The site on this target, a DNA-binding protein from Bacillales, mixes greasy helical side chains with acids, amides and exposed loop backbone. A binder has to cover the nonpolar surface without stranding the polar groups beside it. Here the binder is a 126-residue nanobody, with binding loops CDR1, CDR2 and CDR3. Nothing was made or tested; all structures and binding effects are computed.

Target sequence: MQRTVITPPEAAEFLGIHKETVYIMCRTNRLPHFRVGKKIYFRVDSLNEWINKQINESVQPINEEEA

Starting nanobody: DVQLVESGGGLVQAGGSLRLSCAASGFTFSDFTMYWGRQAPGKGREWVSGILSGGAITAYASSVKGRFTISRDNAKNTLYLQMNNLKPEDTALYYCVKRRPPSKGDDNVNALPAYWGQGTQVTVSS

The two are predicted to dock like this:
């Protein structure tokens, strides 16, 4: 069975960062997520797409603007 | 040392299939999320698919979803990518990718170092 919705600890593993950073990024709206009540969840494919945007930005030496 | 050795690439006609393999060594494979990335000629790197350590959670780029299937065999330290219905735009050097262990940072995912294998060439002819 393929899961498409994951929790903050699973997102931290997928992104390769600490769980606390995941929570901070969600609070500051820097990471695609959604909420059910007080709980935070992620669509795993949305995180993969987000990573692709981050990788492309870091490869280019130009400051982020409107791209 | 971390070693990632990709295989299974080749020349295939559009609509065809290939299965890529990545033999991993030098780390506890079953503890890590693994990824497939690719780089087409003259283009940037793309994260194609990822699979968490337990193997039950998988992610795909929209360009390959429904056509590619990532899987892993933790007993054999091997990562797989089954590629079906291949298209010319899938032509690229395909890499097995492992991230470094997590480090502290507030938003530096794009700055995290990663281990990339040597790559296996996939060429899709029309």
């Amino acid at each position: 069975m393929q899961r498409t919705v994951i929790t903050p600890p699973e997102a931290a593993e997928f992104l390769g960062i600490h769980k606390e950073t995941v929570y901070i990024m969600c609070r500051t709206n820097r990471l695609p997520h959604f909420r059910v009540g007080k709980k935070i969840y992620f669509r795993v494919d949305s995180l993969n797409e987000w990573i692709n945007k981050q990788i492309n930005e870091s490869v280019q030496p130009i400051n982020e603007e409107e791209a | 040392d971390v070693q990632l050795v990709e295989s299974g690439g080749g020349l295939v006609q559009a609509g065809g299939s290939l299965r890529l393999s990545c033999a991993a060594s030098g780390f506890t494979f079953s503890d890590f999320t693994m990824y497939w990335g690719r780089q087409a000629p003259g283009k940037g790197r793309e994260w194609v698919s990822g699979i968490l350590s337990g193997g039950a959670i998988t992610a795909y780029a929209s360009s390959v979803k429904g056509r590619f299937t990532i899987s892993r065999d933790n007993a054999k330290n091997t990562l797989y990518l089954q590629m079906n219905n291949l298209k010319p735009e899938d032509t690229a050097l395909y890499y097995c990718v492992k991230r470094r262990p997590p480090s502290k940072g507030d938003d530096n995912v794009n700055a995290l170092p990663a281990y990339w294998g040597q790559g296996t060439q996939v060429t899709v002819s029309s």

Numbering is sequential along each chain, without an antibody scheme. Mutations are always in the binder, and each step modifies, and is compared with, the best design so far, initially the starting nanobody.

## Step 1: Positions 53, 99, 105

Is binding lower or higher after Ser53Arg, Arg99Lys and Gly105Ser?

Prediction: Neither; essentially the same, so the starting design stays. In CDR2, Arg53 keeps the backbone hydrogen bond to target Glu13 and trades serine's side-chain bond for a salt bridge. In CDR3, Lys99 only grazes target Leu15, where arginine rested, and Ser105 finds no lasting partner.

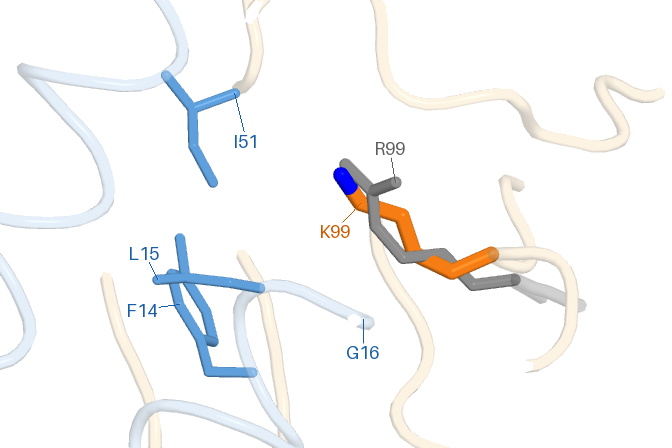
Arg99Lys near target Phe14 and Leu15, with the old side chain gray, the new one orange and target residues blue. Here and below, any dashes link polar atoms that lie close in one sampled model; the text counts only contacts that most of the models share.

## Step 2: Positions 33, 59, 105

Is binding diminished in the Thr33Asn, Ala59Tyr, Gly105Leu variant?

Prediction: Yes, diminished. The variant cannot be placed reliably, so explanations rest on the old contacts. Thr33 in CDR1 hydrogen-bonds to target Glu13, while Ala59 in CDR2 nestles against target Phe14, Val44 and Asn48, where tyrosine may be too large.

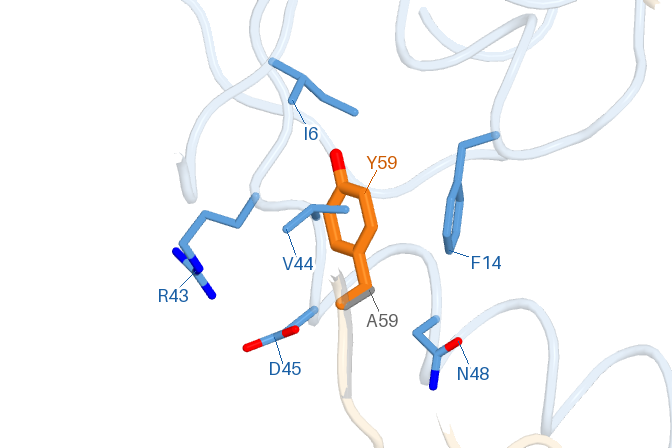
Ala59Tyr, laid onto the earlier pose, near target Phe14, Val44 and Asn48.

## Step 3: Positions 52, 53, 112

What happens to affinity when Leu52Met, Ser53Pro and Leu112Pro are introduced?

Prediction: Affinity falls, and the pose is uncertain. Leu52 in CDR2 normally lies against target Glu10, Glu13 and Phe14. Next door, proline lacks both the backbone NH and the hydroxyl that serine offers target Glu13. Leu112 in CDR3 had little contact to lose.

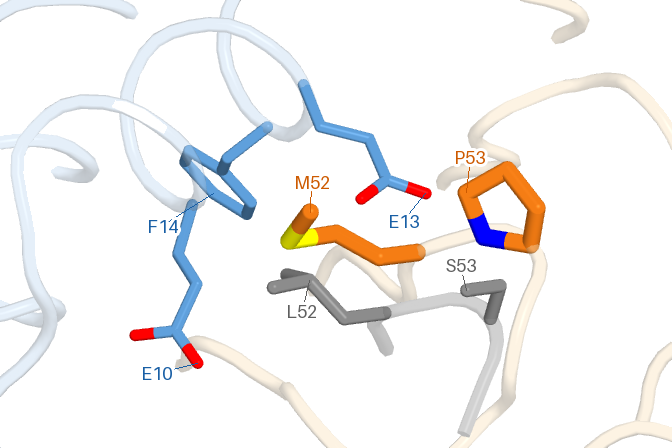
Leu52Met and Ser53Pro near target Glu10, Glu13 and Phe14.

## Step 4: Positions 52, 104, 110

What consequence do Leu52Met, Lys104Tyr and Asn110Asp have for binding?

Prediction: Binding becomes weaker, with no dependable pose. Flexible methionine may fit target Phe14 less well than branched leucine, but the CDR3 mutations could also matter: Lys104 leaned on target His18, and Asn110 brushed target Gln54.

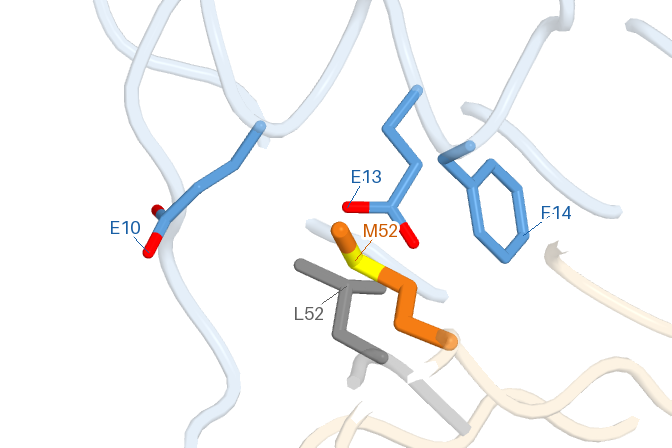
Leu52Met near target Glu10, Glu13 and Phe14.

## Step 5: Positions 32, 52, 110

Is binding lower or higher after Phe32Tyr, Leu52Arg and Asn110Leu?

Prediction: Much lower, and the placement is unresolved. Arginine might seem suited to the target's glutamates, but it puts charge where leucine covered target Phe14, a plausible cost. Phe32 in CDR1 and Asn110 made only glancing contacts.

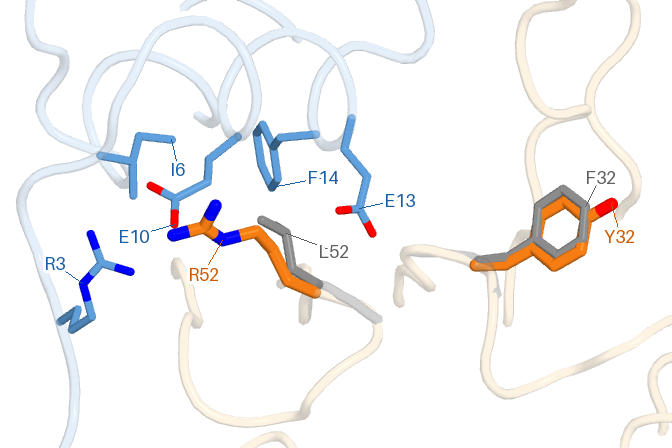
Leu52Arg and Phe32Tyr, laid onto the earlier pose, near target Glu10, Glu13 and Phe14.

## Step 6: Positions 57, 58, 110

Is binding diminished in the Ile57Leu, Thr58Arg, Asn110Tyr variant?

Prediction: Yes, diminished, with no trustworthy pose. In CDR2, Ile57 sat among target Arg3, Ile6, Glu10 and Val44, and Thr58 hydrogen-bonded to target Gln2. Losing the branch next to the backbone at either position may disturb that fit.

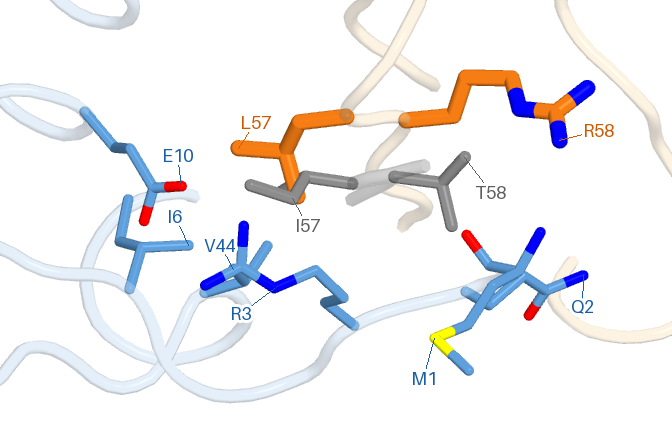
Ile57Leu and Thr58Arg near target Gln2, Arg3, Ile6 and Val44.

## Step 7: Positions 35, 52, 106

What happens to affinity when Tyr35Glu, Leu52Tyr and Asp106Glu are introduced?

Prediction: Affinity falls sharply, and no clear pose emerges. Tyr35 in CDR1 both touched target Phe14 and hydrogen-bonded to its backbone. An acid there and a bulky ring at 52 probably spoil the fit around Phe14. Asp106 in CDR3 only skimmed target Thr21.

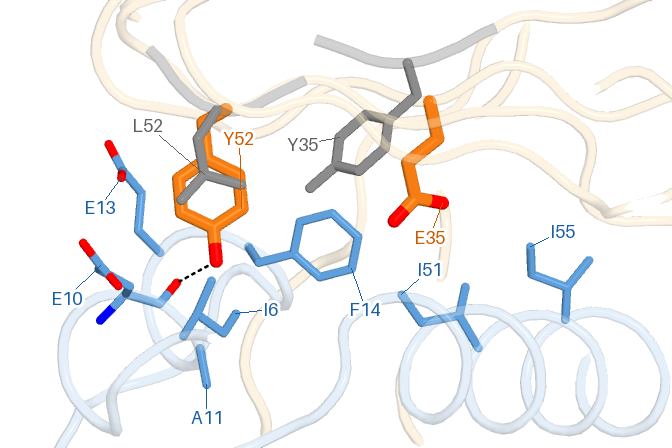
Leu52Tyr and Tyr35Glu near target Glu13, Phe14 and Ile51.

## Step 8: Positions 59, 99, 112

What consequence do Ala59Tyr, Arg99Asn and Leu112Phe have for binding?

Prediction: Binding becomes weaker, and the pose is doubtful. Tyrosine again replaces the methyl beside target Phe14 and Val44, reinforcing the suspicion of crowding. The other mutations both alter residues near target Leu15 and may contribute.

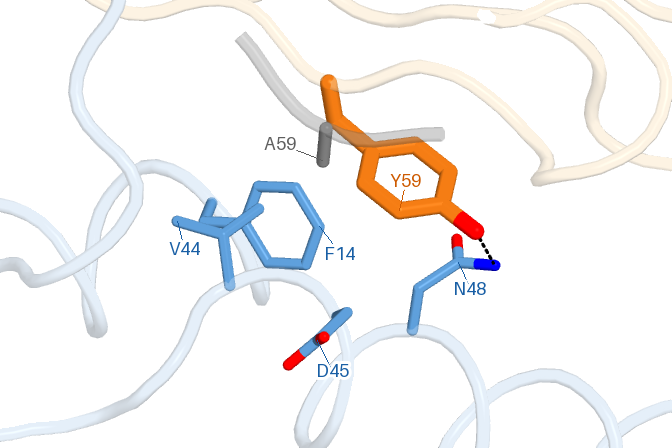
Ala59Tyr near target Phe14, Val44 and Asn48.

## Step 9: Positions 56, 57, 109

Is binding lower or higher after Ala56Glu, Ile57Val and Val109Phe?

Prediction: Higher; this becomes the best design so far. In CDR3, Val109 reached only target Trp50, whereas phenylalanine also covers target Leu15 and Ile51. In CDR2, Glu56 meets target Met1 and bonds backbone to backbone with target Arg3, despite a like charge nearby at target Glu10. Val57 keeps isoleucine's contacts except Glu10. Wider nonpolar burial and backbone pairing may both help.

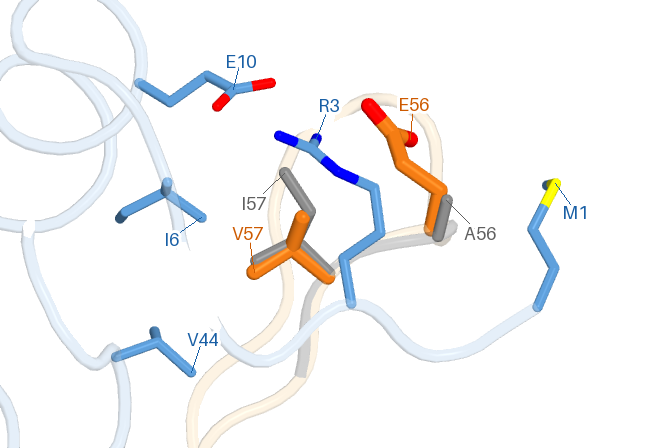
Ile57Val and Ala56Glu near target Met1, Arg3, Ile6 and Glu10.

## Step 10: Positions 52, 109, 115

Is binding diminished in the Leu52Tyr, Phe109Leu, Tyr115Asn variant?

Prediction: Yes, greatly, and the binder's placement is unclear. Tyrosine may again crowd the spot beside target Phe14, while Leu109 gives up the ring that spanned target Leu15, Trp50 and Ile51. Tyr115 in CDR3 had no persistent contact.

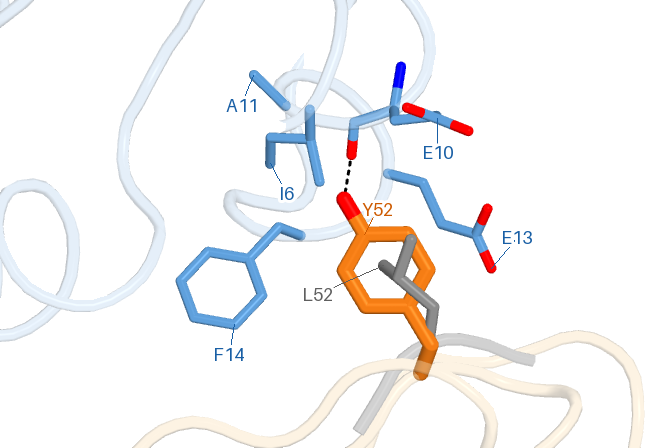
Leu52Tyr near target Glu10, Glu13 and Phe14.

## Step 11: Positions 53, 58, 110

What happens to affinity when Ser53Thr, Thr58Val and Asn110Asp are introduced?

Prediction: Affinity falls. Thr53 preserves the bonds to target Glu13, but Val58, lacking a hydroxyl, merely touches target Gln2. Asp110 loses the hydrogen bond that asparagine now makes to the backbone of target Gln54, and binder Thr33 loses some contact with Glu13. The missing bonds are likely costs.

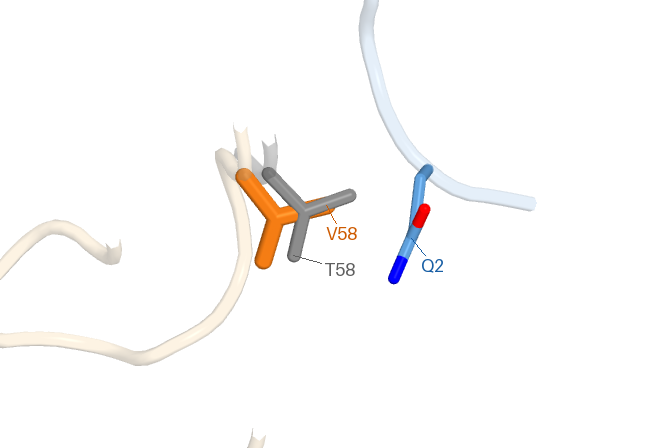
Thr58Val beside target Gln2.

## Step 12: Positions 32, 56, 110

What consequence do Phe32Ser, Glu56Leu and Asn110Leu have for binding?

Prediction: Binding becomes weaker. Leu110 touches target Gln54 but cannot hydrogen-bond through its side chain. Leu56 keeps the backbone pairing yet loses target Met1. Ser32 makes no lasting contact, and neighbouring Thr33 slips off target Phe14. Any of these losses could matter.

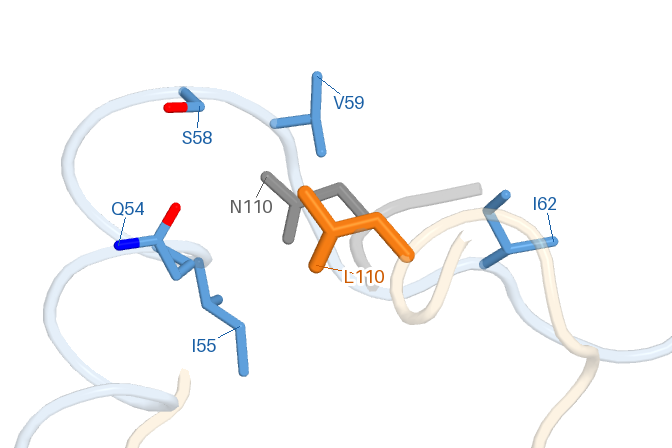
Asn110Leu near target Gln54 and Ile55.

## Step 13: Positions 59, 99, 100

Is binding lower or higher after Ala59Asp, Arg99Lys and Arg100Ile?

Prediction: Much lower, with no credible pose. Aspartate would bring charge against target Phe14 and Val44, close to target Asp45, making it the main suspect. Arg99 now bonds to the backbone of target Leu15, though lysine was tolerated earlier; Arg100 in CDR3 had no regular partner.

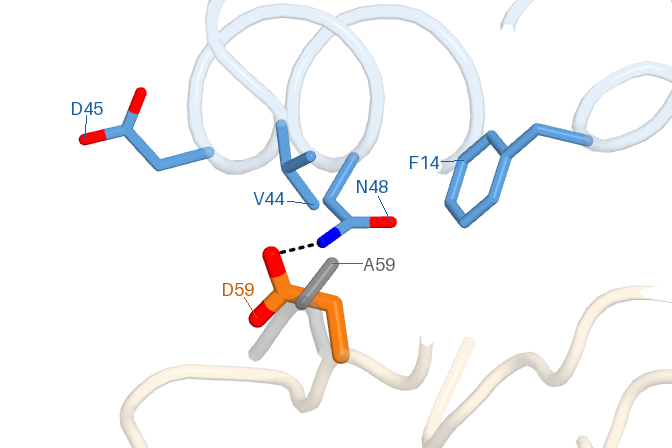
Ala59Asp near target Phe14, Val44 and Asp45.

## Step 14: Positions 50, 58, 99

Is binding diminished in the Gly50Leu, Thr58Pro, Arg99Leu variant?

Prediction: Yes, greatly, and the pose is unsettled. Gly50 in CDR2 lies just beside target Phe14 and Asn48, perhaps leaving no room for leucine. The other mutations remove side chains that hydrogen-bonded to target Gln2 and Leu15.

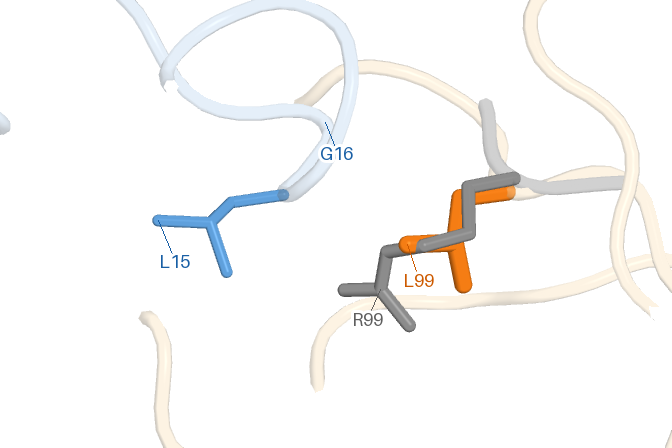
Arg99Leu, laid onto the earlier pose, near target Leu15 and Gly16.

## Step 15: Positions 32, 99, 115

What happens to affinity when Phe32Arg, Arg99Trp and Tyr115Asn are introduced?

Prediction: Affinity holds about steady; the step 9 design stays. Trp99 bonds to the backbone of target Phe14 instead of Leu15 and lies against target Leu15, Gly16 and Ile51, apparently a fair exchange. Positions 32 and 115 remain peripheral, and framework Lys65 loses some contact with target Asp45.

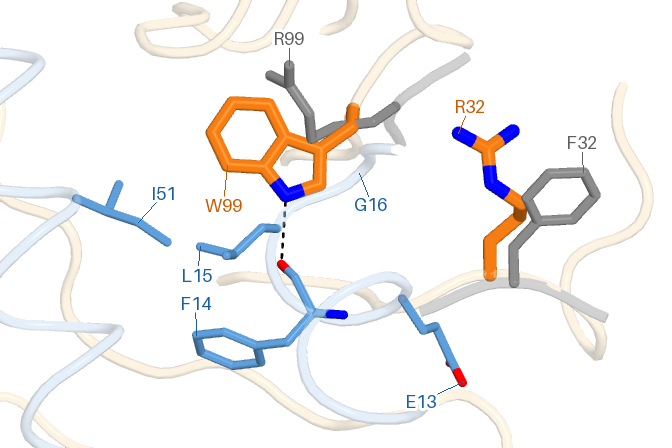
Arg99Trp and Phe32Arg near target Glu13, Phe14, Leu15 and Ile51.

## Step 16: Positions 35, 55, 56

What consequence do Tyr35Phe, Gly55Ser and Glu56His have for binding?

Prediction: Binding becomes weaker. Phe35 still touches target Phe14, but the hydroxyl's bond to its backbone is gone, a likely cost. In CDR2, Ser55 stays marginal and His56 loses target Met1. Binder Asn110 also leaves target Gln54, and new contacts from binder Arg100 and Phe109 evidently do not compensate.

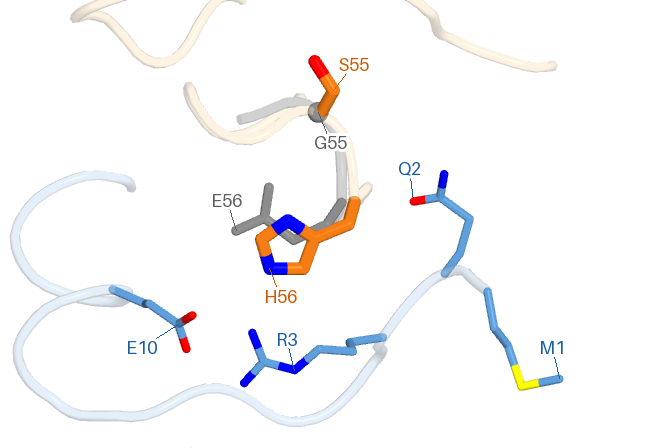
Glu56His and Gly55Ser near target Met1, Gln2 and Arg3.

## Step 17: Positions 105, 111, 113

Is binding lower or higher after Gly105Lys, Ala111Pro and Pro113Asn?

Prediction: Much higher; this becomes the best design so far. None of these CDR3 positions had a lasting contact, and only Pro111 gains any, settling against target Gln54 and Ile55. Binder Phe109 reaches Gln54 as Asn110 leaves it, and binder Thr33 adds a backbone bond to target Glu13. Moving the proline may favorably reshape the loop, but no mutation is isolated.

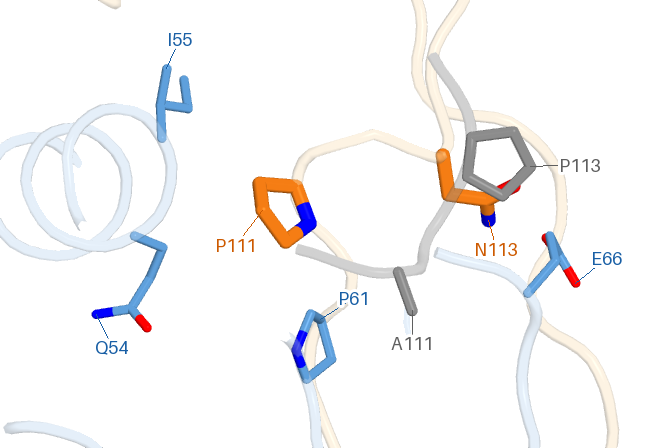
Ala111Pro and Pro113Asn near target Gln54 and Ile55, with the old binder laid onto the new pose.

## Step 18: Positions 58, 99, 101

Is binding diminished in the Thr58Ser, Arg99Gln, Pro101Arg variant?

Prediction: Yes, diminished. Ser58 hydrogen-bonds to target Gln2, which threonine now simply touches. Gln99 bonds to the backbone of target Phe14, abandoning Leu15 and Gly16, and binder Thr33 loses its backbone bond to target Glu13. Arg101 stays unengaged, but removing this proline may loosen CDR3.

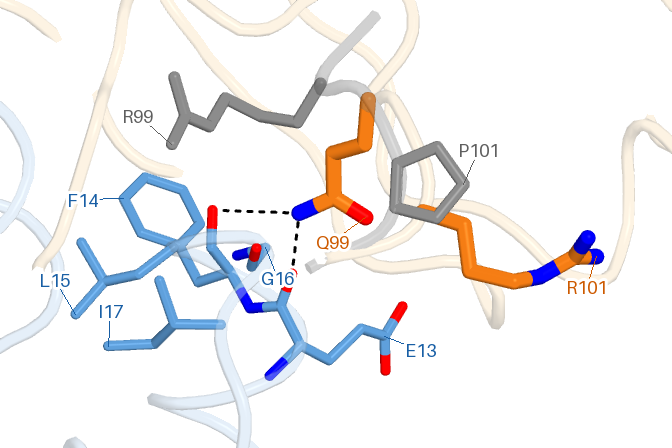
Arg99Gln and Pro101Arg near target Phe14, Leu15 and Gly16.

## The resulting design

The overall best comes from step 17 and carries Ala56Glu, Ile57Val, Gly105Lys, Val109Phe, Ala111Pro and Pro113Asn. It is predicted to bind far better than the start, with moderate confidence in the modelled interface.

Final nanobody: DVQLVESGGGLVQAGGSLRLSCAASGFTFSDFTMYWGRQAPGKGREWVSGILSGGEVTAYASSVKGRFTISRDNAKNTLYLQMNNLKPEDTALYYCVKRRPPSKKDDNFNPLNAYWGQGTQVTVSS

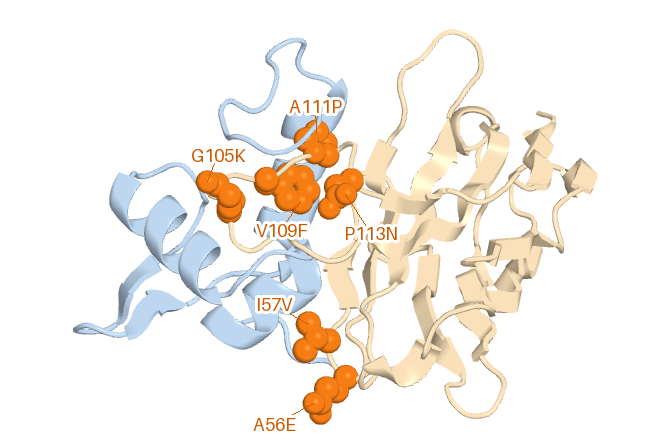
The final complex, target pale blue and binder pale orange, with side chains that differ from the start as orange spheres.

## What this target wants

The predictions favor a close fit around target Phe14: leucine at binder position 52, little bulk at 50 and 59, and tyrosine's ring and hydroxyl at 35. Target Glu13 takes hydrogen bonds from binder Thr33 and Ser53. Binder residues 55 to 58 engage the target's N-terminus, with backbone pairing at 56, a branched nonpolar residue at 57 and threonine at 58. Framework Trp47, Tyr60 and Lys65, never varied, hold the target helix from Asp45 to Ile55.

In CDR3, the predictions favor an aromatic ring at 109 over target Leu15, Trp50 and Ile51, proline at 111 against target Gln54 and Ile55, and a large hydrogen-bond donor at 99. They argue against replacing Leu52, putting bulk or negative charge at 59, or removing the hydroxyls at 35 and 58. Because mutations came in groups, each preference remains an inference.